# Editing a nanobody against an HPt domain-containing protein

The target is an HPt domain-containing protein from Enterocloster.

Target sequence: MKEEYKNDKFLVAMDAAGADVDGALNRFMGKVSLYKKFMKKFLEDRSYPDMLESLAGHDPEEAFRQAHTLKGVAGNLGINNLLAVLVPMVEVLRAGKEPSEEQVSACKVEYGKIVDIIERDWSE

Starting nanobody, numbered sequentially along the chain: QLQLVESGGGLVQAGGSMRLSCAASRNIRYMDVGWHRQAPGKQRELVAKIDIGSIDYADSVKGRFTISRDNTKNTVYLQMNSLKVEDTAVYYCAATWSPDSPPYWGQGTQVTVSS

All structures and binding effects here are computed rather than measured, so they may be mistaken.

## The CDR2 and CDR3 contacts

What happens when G53K puts a lysine into the binder's CDR2 loop? Predicted affinity falls sharply. The original glycine only grazes target A56, and with lysine there is no reliable bound structure to inspect. A long, charged side chain may fit poorly here, but that is an inference. The starting design remains the incumbent, the best design so far and the basis for the next edit.

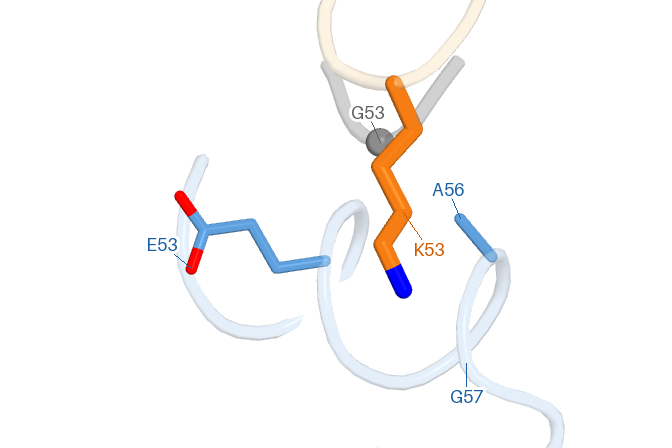
G53K is shown near target E53, A56 and G57, with the old side chain in gray, the new one in orange and target residues in blue. These views use one predicted model apiece and draw its polar contacts as dashes; the discussion ignores those that don't recur across predictions.

How does the binder respond to S98Q in CDR3? The predicted effect is strongly negative. Binder S98 hydrogen-bonds to target S105 and rests against target K108, whereas the glutamine variant cannot be placed with confidence. Glutamine can also form hydrogen bonds, but its polar end lies farther from the backbone and may overshoot the site. Serine stays.

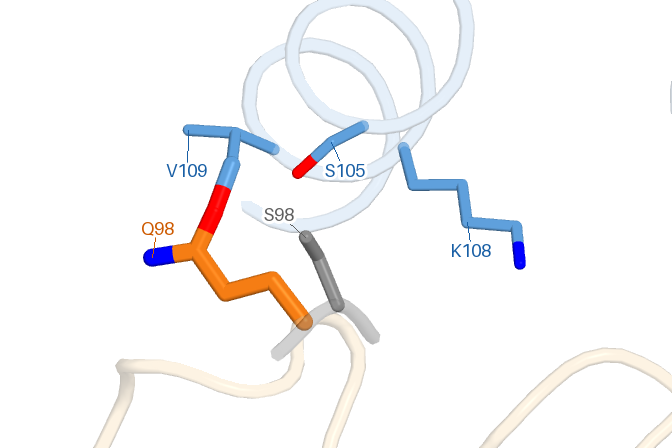
S98Q is shown with target S105, K108 and V109.

What does I52M, an exchange of hydrophobic residues in CDR2, do? Computed binding goes down a long way. The binder's isoleucine sits against target P49, L52 and E53, and with methionine the bound arrangement becomes uncertain. This patch may need isoleucine's compact, branched shape as well as its hydrophobicity. The edit is dropped.

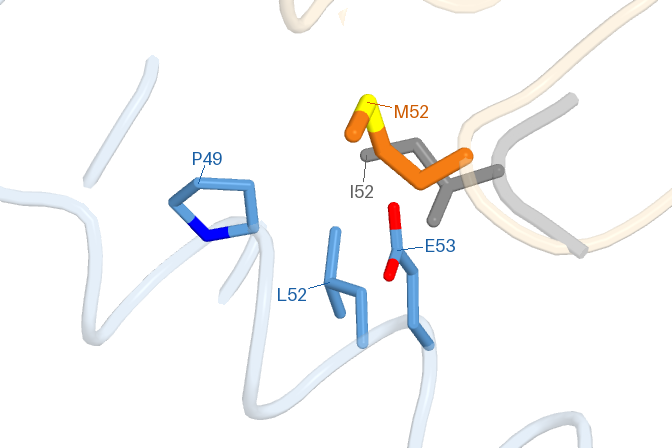
I52M appears beside target P49, L52 and E53.

What comes of adding a methyl group in CDR3 through S98T? The variant is expected to be a much weaker binder, and it is set aside. Threonine retains a hydroxyl, yet no dependable pose emerges to show whether serine's contacts with target S105 and K108 survive. A branch so near the backbone could crowd the target or alter the loop's shape.

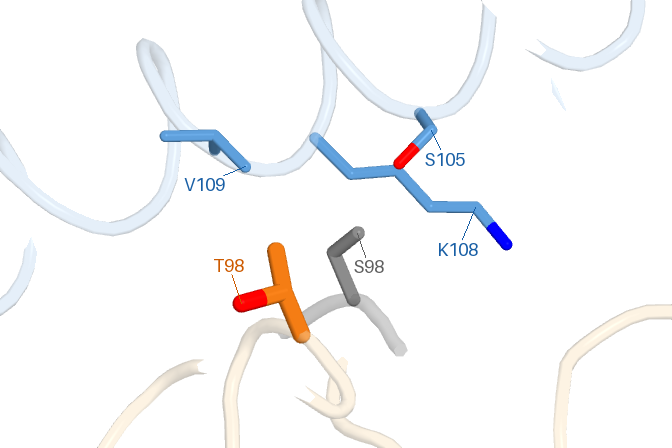
S98T is drawn alongside target S105, K108 and V109.

How does W97N, replacing a large CDR3 ring with a small amide, fare? Predicted affinity is about the same. Binder W97 lies against target Y111, G112, V115 and D116 and hydrogen-bonds to D116. Asparagine loses the Y111 contact, keeps the others and adds a hydrogen bond to target E119.

The pose also shifts. Binder R26 moves its salt bridge from target D116 to E119, and binder R29 gains contact with target P49 and a salt bridge to target D50. Meanwhile, binder Y30 leaves target P49 and binder D32 loses its salt bridge to target K108. Gains and losses appear to cancel, and the incumbent keeps its tryptophan.

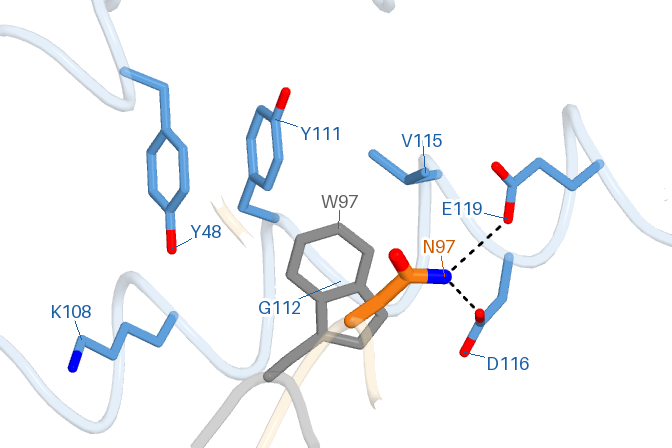
W97N is shown among target residues including Y111, G112, V115, D116 and E119.

## Around target K108 and L52

What follows when D32E lengthens an acidic side chain in CDR1? Predicted affinity rises. Binder D32 forms a salt bridge with target K108, but E32 has no lasting contact with the target. Instead, binder D51 in CDR2 pairs with that lysine. The benefit may come from this change of partner, which shows why contacts away from an edit deserve attention. D32E is carried forward.

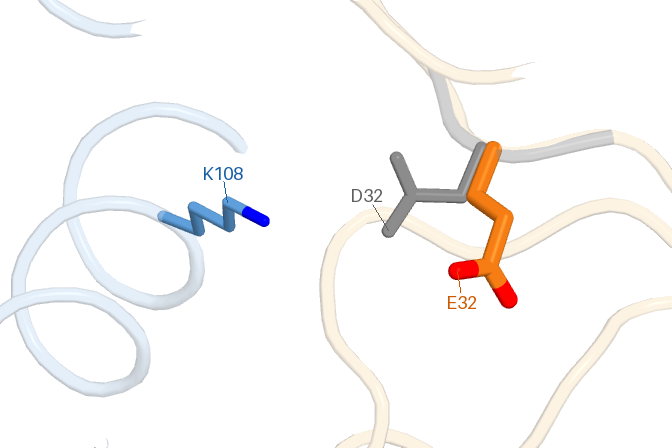
D32E is shown with target K108.

Does G53V in CDR2 change the picture? Computed binding holds roughly steady. Where glycine just brushes target A56, valine settles against target L52, E53 and A56, and binder W97 gains packing against target D116. However, binder D51 loses its salt bridge to target K108, and binder I52 loses contact with target L52. The new packing seems to be paid for elsewhere, so glycine remains in the incumbent.

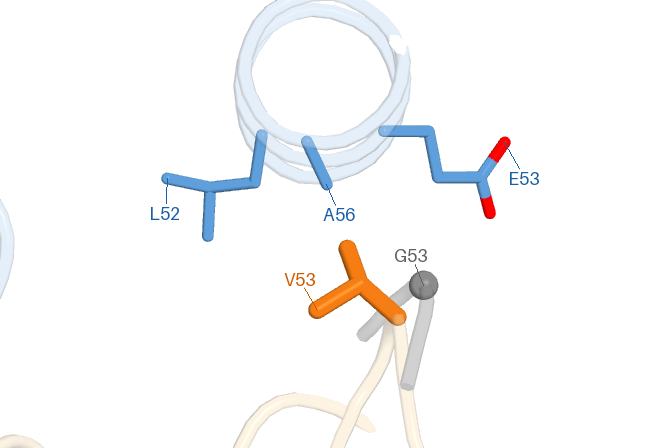
G53V appears with target L52, E53 and A56.

What is the effect of an aromatic ring in CDR2, introduced by I52Y? The edit is predicted to destabilize the complex severely and is discarded. Isoleucine's fit against target P49, L52 and E53 gives way to an uncertain placement of the binder. Taken with the methionine round, this suggests that the patch has little tolerance for longer or bulkier side chains.

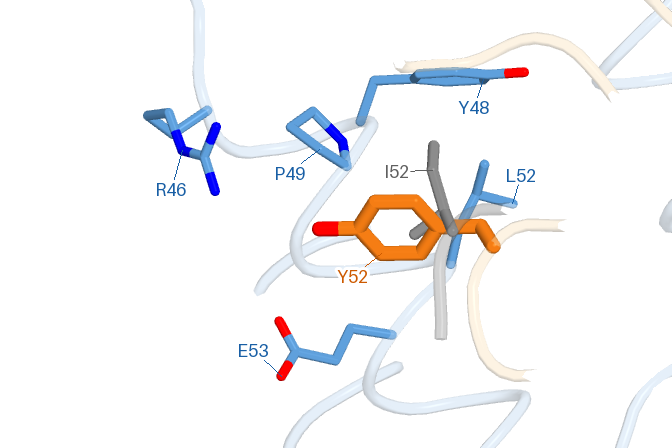
I52Y is drawn near target R46, Y48, P49, L52 and E53.

## The edges of the site and the CDR3 loop

How does R26K, trading one positive CDR1 residue for another, turn out? The predicted effect is negative. Binder R26 makes a salt bridge with target D116 and leans on target E119, while lysine only hydrogen-bonds to the backbone of E119. Arginine's longer reach and broad charged group probably matter beyond the charge itself. The incumbent keeps R26.

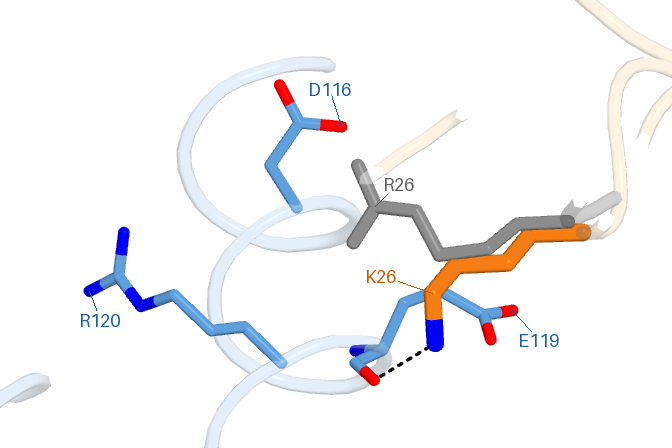
R26K is shown beside target D116, E119 and R120.

What happens in CDR3 with S98V? Computed binding drops steeply, and serine is retained. Valine has no hydroxyl to take over the hydrogen bond to target S105, and the variant yields no trustworthy complex. Since threonine has a hydroxyl and fares similarly, the branching they share near the backbone is a plausible common cause.

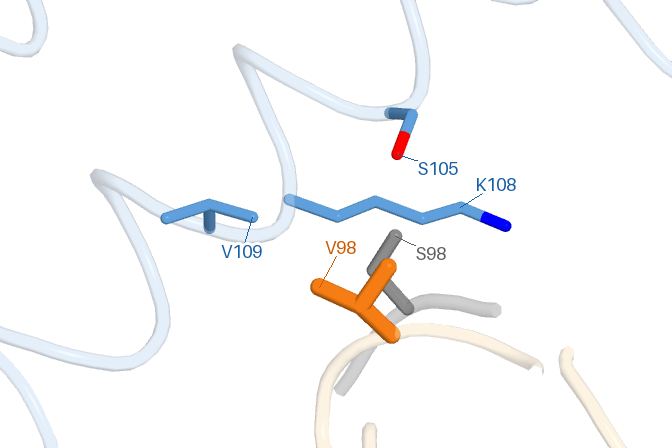
S98V appears alongside target S105, K108 and V109.

And what of P99S, one position further along CDR3? This edit is predicted to stabilize the complex. Neither proline nor serine touches the target consistently, so the contacts do not explain the result. Removing proline's ring frees the backbone, which might help the neighboring binder residues settle into place. P99S joins D32E in the incumbent.

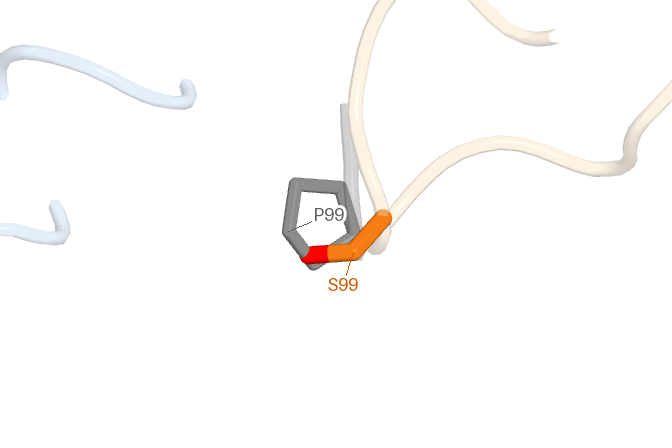
P99S is shown with no target residue close enough to be drawn.

What does S101N do to the same loop? Predicted affinity falls. Both serine and asparagine make only glancing contact with target V109, leaving no clear explanation at the interface. The larger amide may be harder for the loop to accommodate. The edit is not kept.

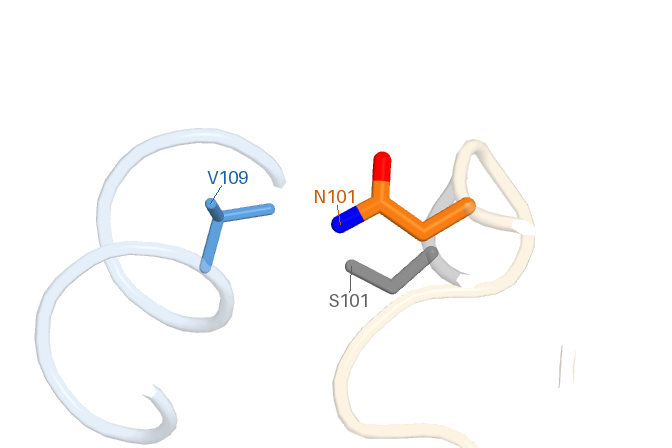
S101N is drawn with target V109.

How does an aromatic residue at that position, S101Y, compare with the incumbent? It is expected to make a far weaker binder. Tyrosine presses against target V109, which serine scarcely reaches, so added contact is no guarantee of a predicted gain. Across the variants tried here the penalty grows with size, suggesting that the loop needs a small residue. Binder S101 stays.

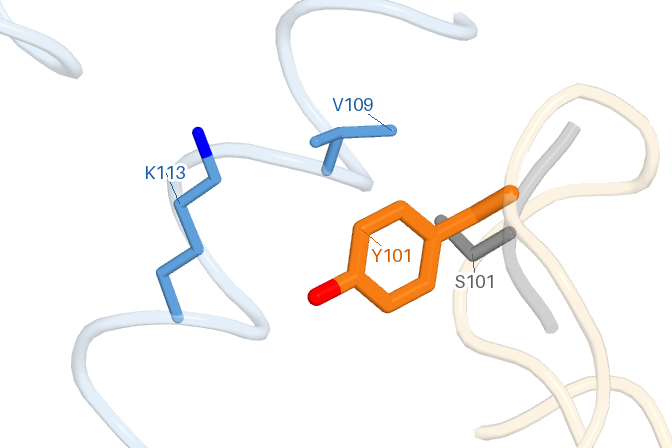
S101Y is shown near target V109 and K113.

What results when Y30I swaps a CDR1 ring for a branched hydrocarbon? Computed binding goes down. In the incumbent, binder Y30 lies against target Y48 and P49 and hydrogen-bonds to target R46. Isoleucine preserves the packing but has no polar group, and the hydrogen bond disappears. That loss, perhaps along with the flat ring surface, likely accounts for the decline. Tyrosine is retained.

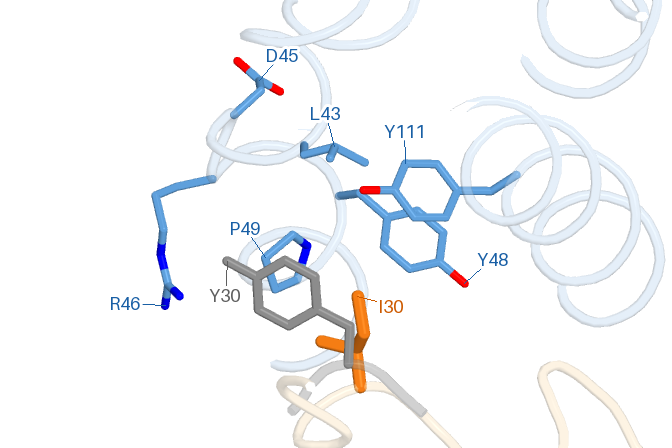
Y30I appears among target residues including R46, Y48, P49 and Y111.

What does the round with P103S, late in CDR3, bring? Predicted affinity rises substantially. The binder has no stable target contact at this position before or after, but binder W97 gains packing against target D116. A less constrained loop may seat the tryptophan better, though this contact alone may not explain so large a change. The incumbent now carries D32E/P99S/P103S.

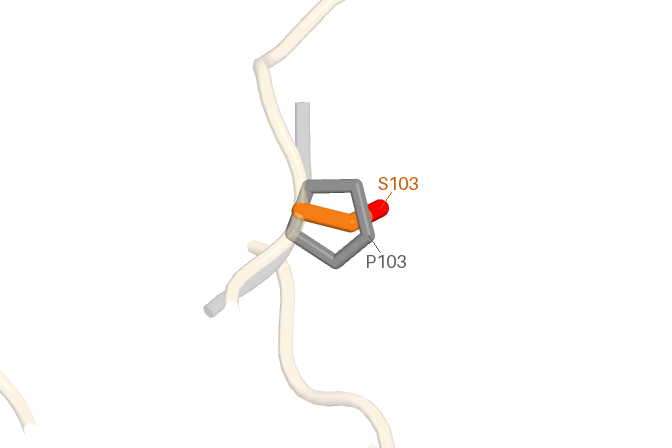
P103S is shown without target residues, as none lies near enough to be drawn.

## The target helix from S105 to E119

How does a positive charge in CDR3, from W97R, affect the design? The predicted effect is heavily negative, and tryptophan stays. Its ring covers target Y111, G112, V115 and D116, with a hydrogen bond to D116, while the arginine variant has no convincing bound pose. Neutral asparagine is tolerated in an earlier round, so losing the ring is probably not the whole story. Arginine's length, or its charge near target K108 and K113, may be responsible.

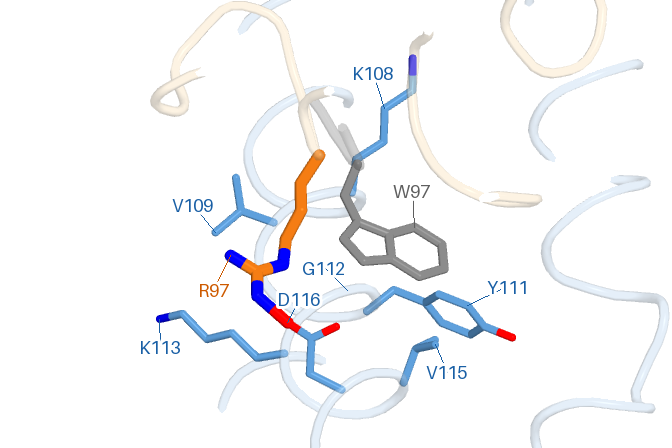
W97R is drawn with target residues including K108, Y111, G112, K113, V115 and D116.

What about a negative charge next door, from S98D? Predicted affinity is essentially unchanged. Aspartate keeps serine's hydrogen bond to target S105 and its contact with target K108, and adds packing against target S105 and V109. It is shorter than glutamine and lacks the early branch of threonine and valine, which may explain its fit, and the nearby lysine may welcome its charge. Those other edits are made on earlier incumbents, however, so the comparison is imperfect. Serine remains.

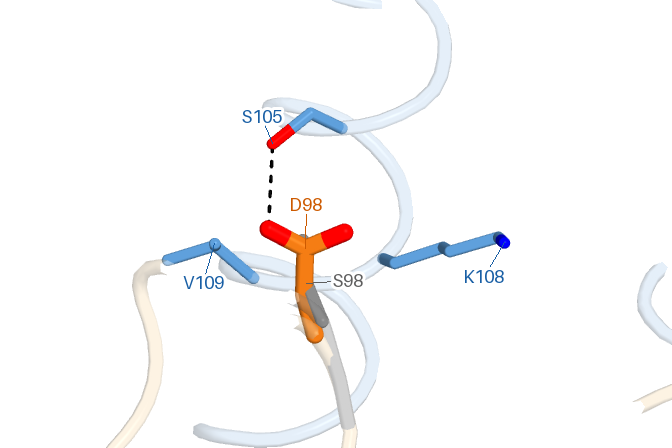
S98D is shown beside target S105, K108 and V109.

How does R26K fare in CDR1 now that the incumbent carries P99S/P103S? Once again, computed binding goes down. Arginine's salt bridge to target D116 is lost, and its packing against target E119 dwindles to a faint touch from lysine. Seeing the same result in both backgrounds strengthens the case for arginine's geometry, and binder R26 is kept.

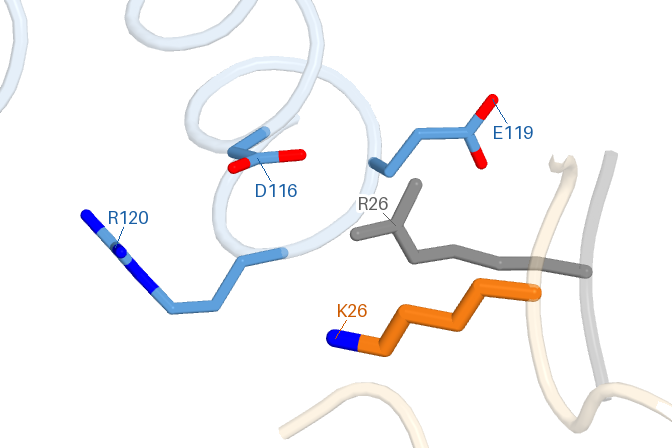
R26K appears with target D116, E119 and R120.

## CDR2 beside target A56

What happens when G53Y places a ring in CDR2? The edit is predicted to destabilize the complex greatly. Tyrosine lies against target L52 and A56, where glycine only skims A56. In exchange, binder D51 loses its salt bridge to target K108 and binder I52 parts from target E53. Valine loses the same salt bridge without a net predicted cost, so that loss alone is an unlikely explanation. Size fits the pattern better, since lysine and tyrosine both reach much farther than valine. Glycine stays.

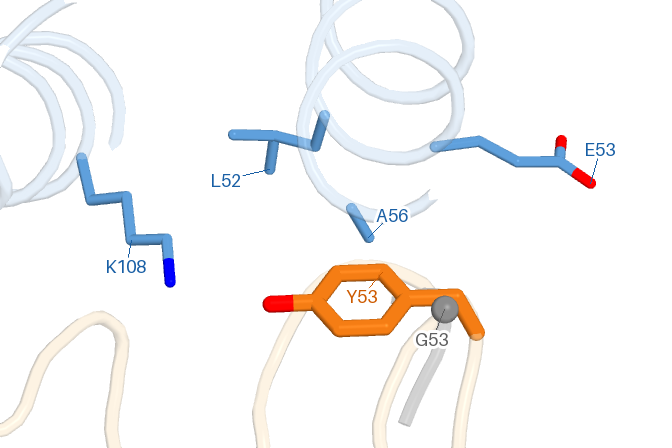
G53Y is drawn near target L52, E53, A56 and K108.

## The whole interface

The best design overall carries D32E/P99S/P103S. It is expected to be a much stronger binder than the starting nanobody, and its interface is predicted with confidence.

Final sequence: QLQLVESGGGLVQAGGSMRLSCAASRNIRYMEVGWHRQAPGKQRELVAKIDIGSIDYADSVKGRFTISRDNTKNTVYLQMNSLKVEDTAVYYCAATWSSDSPSYWGQGTQVTVSS

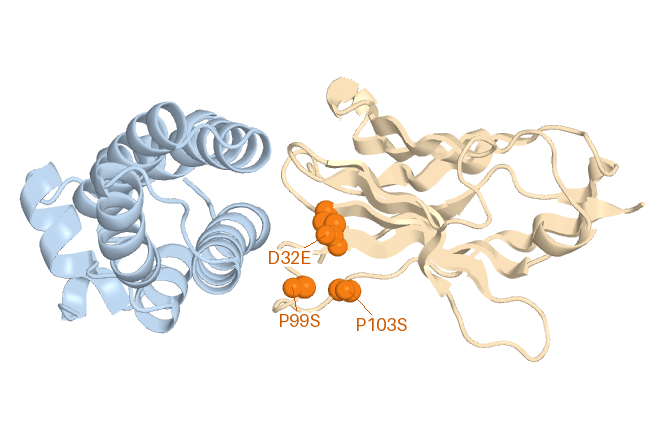
The whole final complex is shown with the target in pale blue, the binder in pale orange and the side chains changed by D32E/P99S/P103S as orange spheres.

The predictions favor a binder that combines close packing with well-placed polar groups. Binder Y30 covers target Y48, P49 and Y111, binder I52 fits against target P49, L52 and E53, and binder W97 spans target Y111, G112, V115 and D116. Tyrosine is preferred at binder position 30 and compact, branched isoleucine at 52. Position 97 accepts tryptophan or, with a shifted pose, asparagine, both neutral residues that hydrogen-bond to target D116.

Around this packing, the favored design pairs binder R26 with target D116 and binder D51 with target K108. Binder S98 and D100 hydrogen-bond to target S105, binder Y104 to target D116, and binder R29 to the backbone of target L43. Position 26 prefers arginine to lysine, and position 98 suits a short polar residue, serine or aspartate. The other binder residues in this group are never edited, so their preferences remain untested.

The predictions also favor glutamate at binder position 32 and serine over proline at 99 and 103, although none of these holds a steady contact with the target. They argue against long or bulky replacements at binder positions 52 and 53, arginine at 97, glutamine, threonine or valine at 98, and enlarging the serine at 101.